User: The target is a cysteine-rich CPCC domain-containing protein from Xanthomonadales, possibly just one domain: MGWFDRLGKPRKVPHWRQFRDRFFCPCCDLPTLRSRGSFGICTICFWEDDGQDSADADEVRGGPNHDYSLTEARRNFAAHRTLYRPEDRRAFARKMERDAHKVVVIAALRRALQSNSLDDWAAAQQAKAEFDTAILGDAQ
The starting binder is a nanobody, numbered sequentially along its chain: QVQLQESGGGLVQAGGSLRLSCAASGSISSNSLKTWYRQAPGKQREWVATMNSNTLRVYASSVEGRFTLSRDNAKNTVYLQMNSLKPEDTAVYYCNLIKRKHSYWGQGTQVTVSS

The two are predicted to dock like this:
Amino acid sequence: MGWFDRLGKPRKVPHWRQFRDRFFCPCCDLPTLRSRGSFGICTICFWEDDGQDSADADEVRGGPNHDYSLTEARRNFAAHRTLYRPEDRRAFARKMERDAHKVVVIAALRRALQSNSLDDWAAAQQAKAEFDTAILGDAQ
Amino acid sequence: QVQLQESGGGLVQAGGSLRLSCAASGSISSNSLKTWYRQAPGKQREWVATMNSNTLRVYASSVEGRFTLSRDNAKNTVYLQMNSLKPEDTAVYYCNLIKRKHSYWGQGTQVTVSS
Repeated sequence: MGWFDRLGKPRKVPHWRQFRDRFFCPCCDLPTLRSRGSFGICTICFWEDDGQDSADADEVRGGPNHDYSLTEARRNFAAHRTLYRPEDRRAFARKMERDAHKVVVIAALRRALQSNSLDDWAAAQQAKAEFDTAILGDAQ
Repeated sequence: QVQLQESGGGLVQAGGSLRLSCAASGSISSNSLKTWYRQAPGKQREWVATMNSNTLRVYASSVEGRFTLSRDNAKNTVYLQMNSLKPEDTAVYYCNLIKRKHSYWGQGTQVTVSS
């Protein structure tokens, strides 16, 4: 199914990668999003999904992801587990504890992807829910 | 307020084993992350291993296969079993507990691995 751009033309909908009831975040490549192109924020890498993906990854759109391209965001996530540069004031949680929490959630999601088991997916969903709760309850 | 106390450190020859304990003054069973860090002289503190409130355990690549996390909820204690120890494992080991919104640290226990 496509959706329409502002000129009334059908938008080409890429083949969005999915796992269970989630879509993959284009920045961290984890199944964290409920939909694509709906401006949902991935709580793992903080990329706000404006629909950008590999085909236009080098573009800096200037929208919700500011002066970051997806290419840079991917590089930053690989290095620091966030889209942000280390010096960015919007950088989330530079504390070791939040990083350790992300490591658990990332590992749980990757295990579920490898095993394709419902038990591993349930464990990953629980781990992510605990992480999301901690982020909302503790800005640091 | 949770207090943590690490123990079990010491001097051991390379190839040997040690079990570190982290005893908590409160429950560790619900909605908590239990993490070991270590800090070698002149280096920054580095992540070693983390377990969540359920079955997930994640290890740094440098220790995977040699170190094992476990817990005893009745004793509110987390363990780090360290096997096949190397001189590079020499460090002060710190236990960290994140429960709800709070992060708690122990004072550390010294592990020294001689060649």
Where do they meet?

Reply: Mainly along target helices. The binder's framework meets target Met96, Glu97 and Val103, its CDR1 meets His101, its CDR2 covers Val103, Val104, Ala107 and Ala108 and reaches Glu130, and its CDR3 touches Glu97 and Gly137. All structures and outcomes here are computed predictions, not measurements.

User: Estimate whether I98R improves, impairs or maintains binding.

Reply: It likely impairs it. Binder Ile98, in CDR3, rests against target Glu97, but arginine yields no reliable pose. Despite that acidic neighbor, a long cation may fit poorly near target Arg94 and Arg98. The start remains the running best.

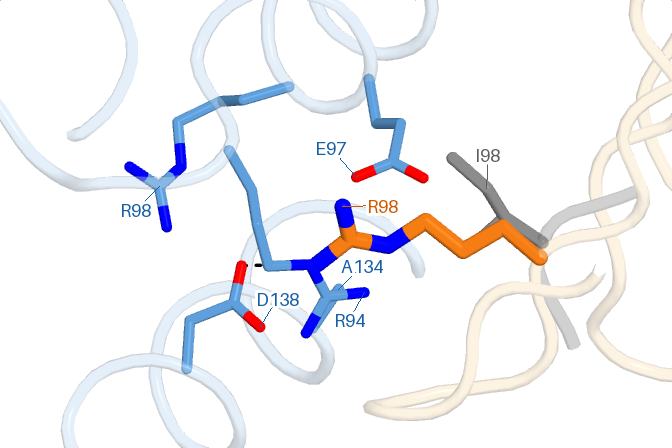
I98R near target Arg94, Glu97 and Arg98, with the old side chain gray, the new one orange and target residues blue. Each close-up shows one of several predicted models, with close polar atoms joined by dashes; only those that persist from model to model count as bonds in the text.

User: Is T50Y harmful or helpful?

Reply: Very harmful, the prediction says. Binder Thr50, in CDR2, sits against target Val104. With tyrosine no trustworthy pose emerges, perhaps because the ring needs too much room.

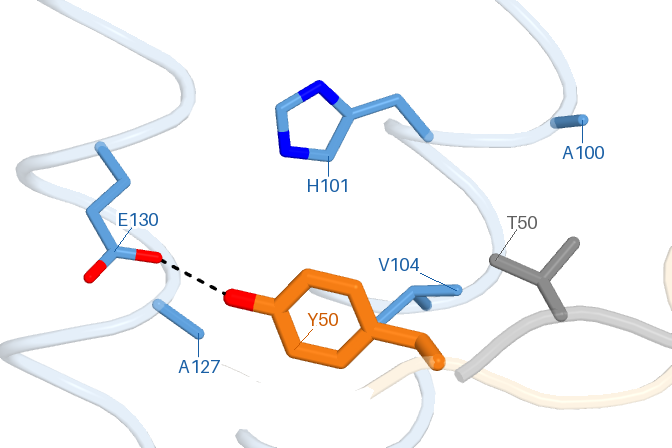
T50Y beside target Ala100, His101 and Val104.

User: After N31Y, does predicted binding go down?

Reply: No, it stays about level. Binder Asn31, in CDR1, only grazes target Glu130, and tyrosine finds no steady partner. The pose shifts, losing some packing on target Met96, Glu97 and Val103 without an evident cost. The start stays.

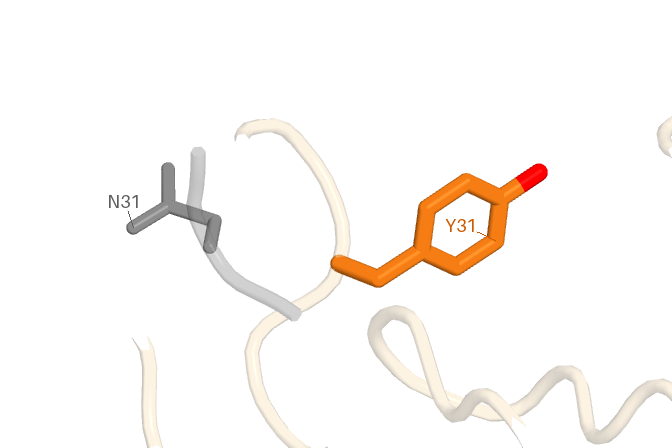
N31Y, with the old binder laid onto the new pose and no target residue close enough to draw.

User: Might N52G+N96F+S103G be expected to bind more poorly?

Reply: Yes, poorer binding is expected. Binder Asn52 skims target Val104 and Ala127, while binder Asn96 brushes target Glu97 and binder Ser103 hydrogen-bonds to it. The variant has no dependable pose. Losing the serine hydroxyl could matter, but this round cannot single out one substitution.

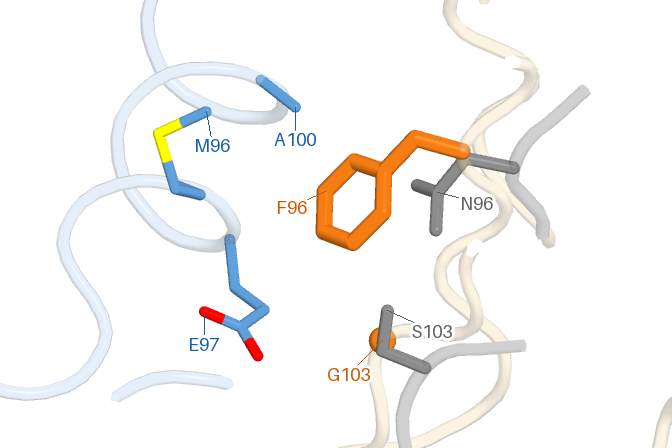
N96F and S103G near target Met96, Glu97 and Ala100.

User: Give me a call on L56N: keep, cut or indifferent?

Reply: Cut; predicted binding worsens. Binder Leu56, in CDR2, covers target Val104 and Ala108, whereas asparagine leaves the pose uncertain. A polar amide probably suits this nonpolar patch badly.

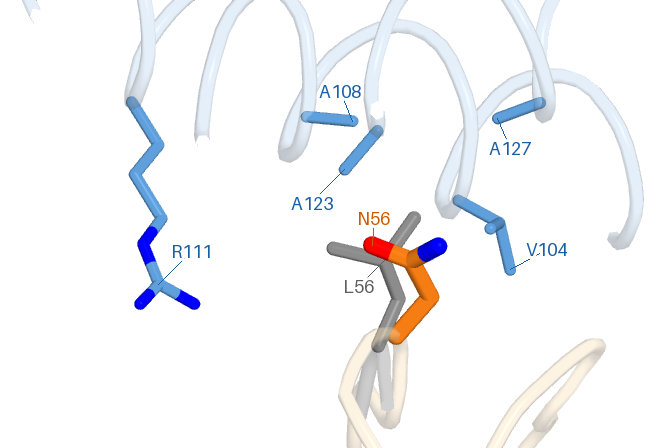
L56N near target Val104, Ala108 and Arg111.

User: What is your estimate for L33F+T35R+R57K?

Reply: It likely impairs binding severely. In the binder, Leu33 leans on target His101, Thr35 just reaches target Ala100, and Arg57 has no steady contact. No convincing pose survives. The larger CDR1 side chains may crowd the helix, though the blame cannot be divided.

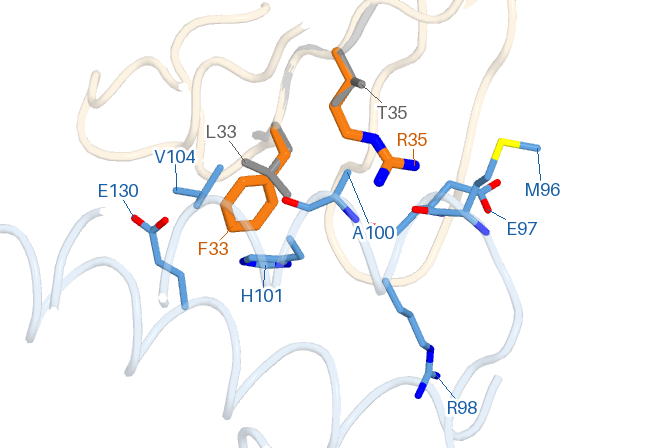
L33F and T35R near target Glu97, Ala100 and His101, with the variant laid onto the earlier design's pose.

User: Does I98Q hurt or help?

Reply: It helps, going by the prediction. Like isoleucine, binder Gln98 lies against target Glu97, but it also hydrogen-bonds to that residue's backbone. The backbone of binder Lys101 gains a bond to target Arg94. A neutral amide seems to supply polarity without arginine's charge and length. This becomes the running best.

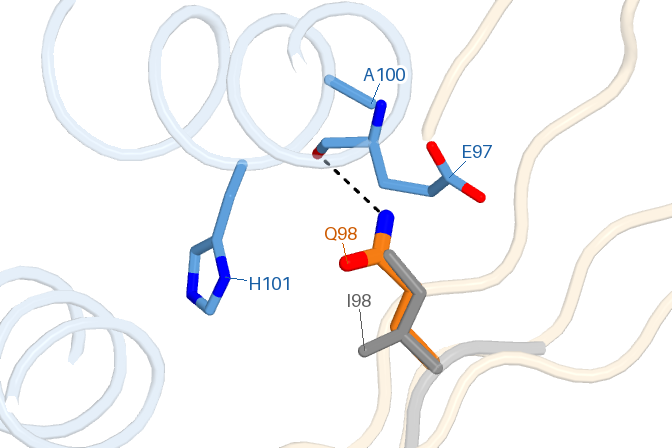
I98Q beside target Glu97, Ala100 and His101.

User: With K101R added, does predicted binding drop?

Reply: No, it holds about level. Binder Arg101, in CDR3, touches target Gly137 but lacks the backbone bond Lys101 makes to target Arg94. The charge is conserved and the trade looks even, so lysine stays.

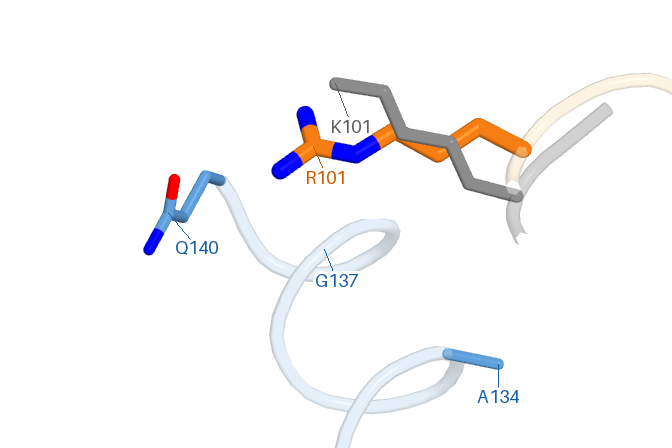
K101R near target Ala134, Gly137 and Gln140.

User: Might T50Y bind more poorly on this I98Q background?

Reply: Yes, much poorer binding is expected. Binder Thr50 again lies against target Val104, and tyrosine again gives no credible pose. The repeat suggests that this spot has little room.

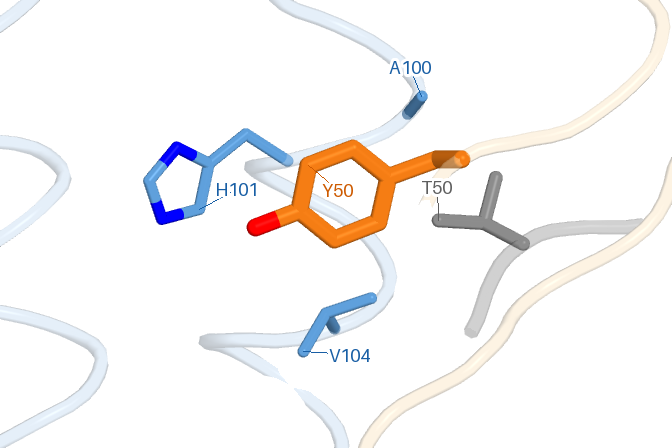
T50Y on the I98Q background, beside target Ala100, His101 and Val104.

User: Your call on R100G: keep, cut or indifferent?

Reply: Keep; predicted binding improves. Binder position 100 hardly touches target Ala134 as either arginine or glycine, while neighboring Lys101 gains packing on target Gly137. Glycine may let CDR3 settle more comfortably, though the contacts explain little. The running best now carries I98Q+R100G.

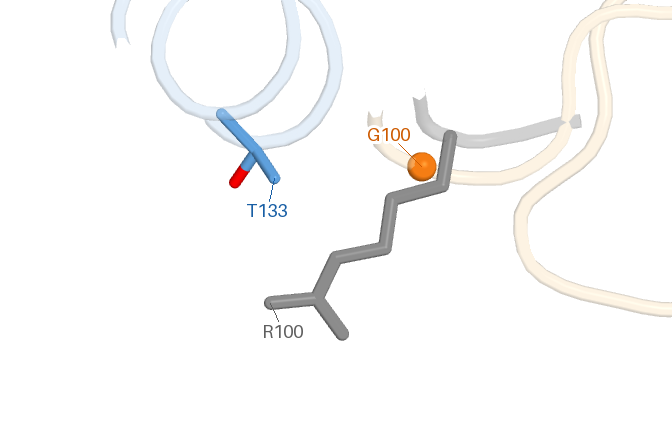
R100G near target Thr133.

User: Estimate the effect of T35A+R57K+K101R.

Reply: It likely improves binding. Binder position 35 still only grazes target Ala100, and 57 still has no steady partner. Binder Arg101 retains the backbone bond to target Arg94 but leaves Gly137. Binder Thr50 gains a hydrogen bond to the backbone of target Ala100. The smaller Ala35 might permit that approach, but no substitution can claim the credit alone. All three join the running best.

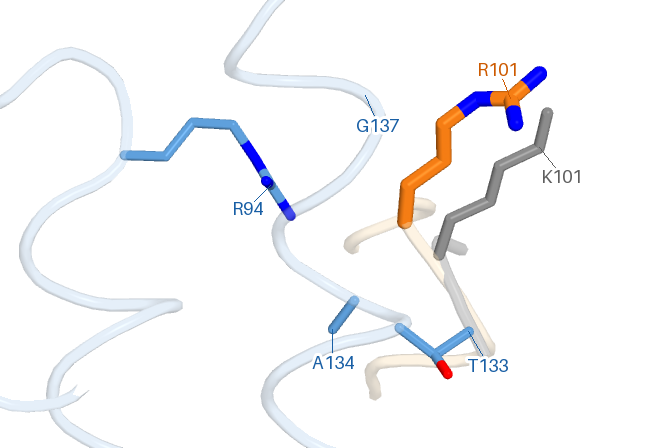
K101R near target Arg94, Thr133, Ala134 and Gly137.

User: Is L56I harmful or helpful?

Reply: Neither, as modelled. Leucine and isoleucine at binder position 56 both rest on target Val104. Given the asparagine result, nonpolar character seems to matter more than branching. Leucine stays.

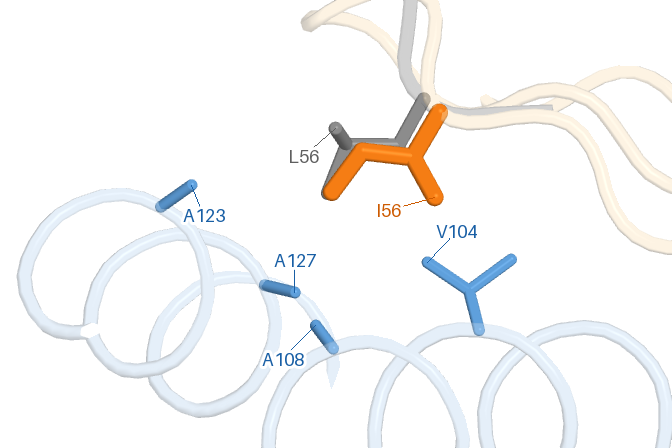
L56I near target Val104, Ala108, Ala123 and Ala127.

User: After N31R+N52V+T55G, does predicted binding fall?

Reply: Yes, sharply. Binder Asn52 now lies against target Val104, while binder Asn31 and Thr55 have no steady contacts. The variant cannot be placed reliably. Both rounds that replace Asn52 fare worse, hinting that it supports CDR2, but neither isolates it.

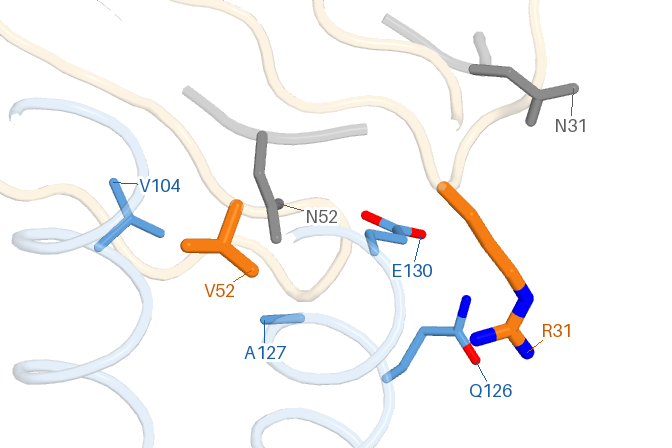
N52V and N31R near target Val104, Gln126, Ala127 and Glu130.

User: Might V58I be expected to bind more poorly?

Reply: Yes, far poorer binding is expected. Binder Val58, in CDR2, nestles against target Val103, Val104 and Ala107. Isoleucine loses Val103, and binder Thr50 loses its bond to the target backbone. New contacts, from binder Trp47 to target Ala100 and binder Gln98 to target Arg98, do not compensate. One extra carbon apparently disturbs a close fit.

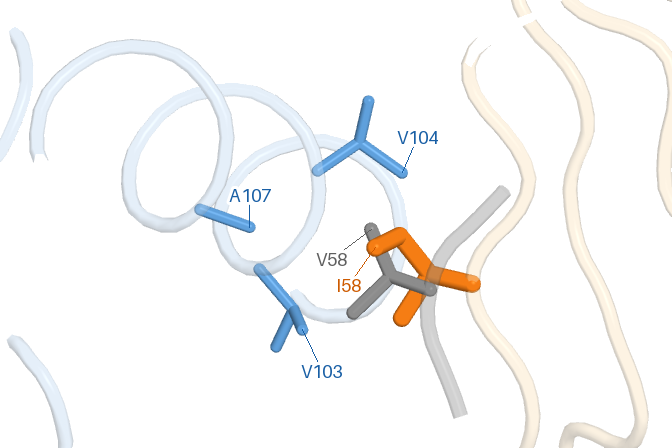
V58I against target Val103, Val104 and Ala107.

User: Keep, cut or indifferent on T50I+N54T+S103R?

Reply: Cut; predicted binding worsens. Binder Ile50 packs against target Ala100 and Val104 but cannot make threonine's hydrogen bond. Binder Thr54 touches target Ala123 and Gln126, losing asparagine's bond to Gln126. Binder Arg103 gives up serine's bond to target Glu97, gaining a salt bridge to Asp138 and a bond to Ala134's backbone, but brings its charge close to target Arg94. Binder Val58 also loses target Ala107, and binder Arg101 its bond to Arg94. The lost bonds and repulsion plausibly outweigh the gains, with individual shares unknown.

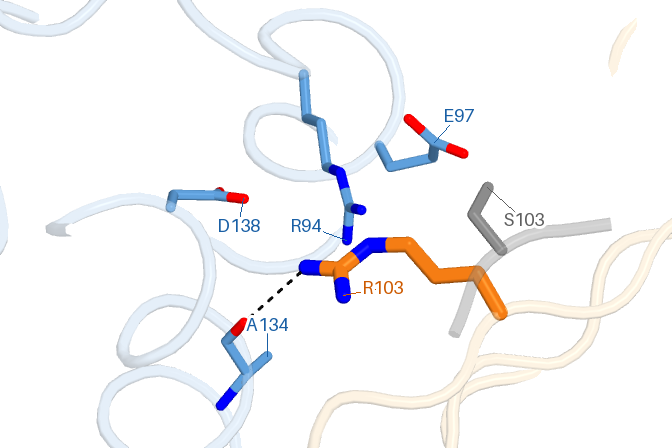
S103R among target Arg94, Glu97, Ala134 and Asp138.

User: Which design is best overall?

Reply: The one carrying T35A+R57K+I98Q+R100G+K101R, predicted to bind far better than the start, with a confidently modelled interface: QVQLQESGGGLVQAGGSLRLSCAASGSISSNSLKAWYRQAPGKQREWVATMNSNTLKVYASSVEGRFTLSRDNAKNTVYLQMNSLKPEDTAVYYCNLQKGRHSYWGQGTQVTVSS

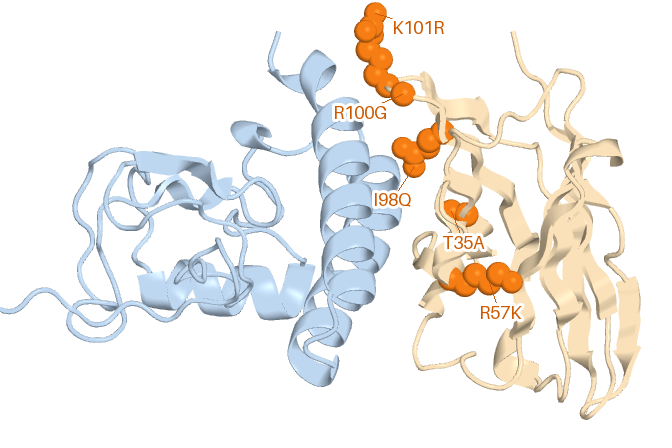
The final complex, with the target pale blue, the binder pale orange and side chains that differ from the start as orange spheres.

User: What does this target want from a binder?

Reply: The predictions favor closely fitted nonpolar packing bordered by neutral hydrogen-bonding groups. The target's Val103, Val104 and Ala107 patch takes binder Trp47, valine at 58, leucine or isoleucine at 56, and a small threonine at 50 that also bonds to the target backbone. Target Met96 is covered by binder Tyr37, Arg45 and Trp105, and target Ala100 and His101 by binder Leu33.

Around target Glu97, the favored binder residues are Gln98, Ser103 and Trp105, all uncharged donors. Binder Ser53 and Asn54 bond to target Glu130 and Gln126. Glycine is preferred at binder position 100, while 101 accepts lysine or arginine.

In the binder, the predictions argue against tyrosine at 50, isoleucine at 58, asparagine at 56 and arginine at 98. Bulk at 33 and 35, replacing Asn52 and replacing Ser103 are also suspect, though only from combined substitutions.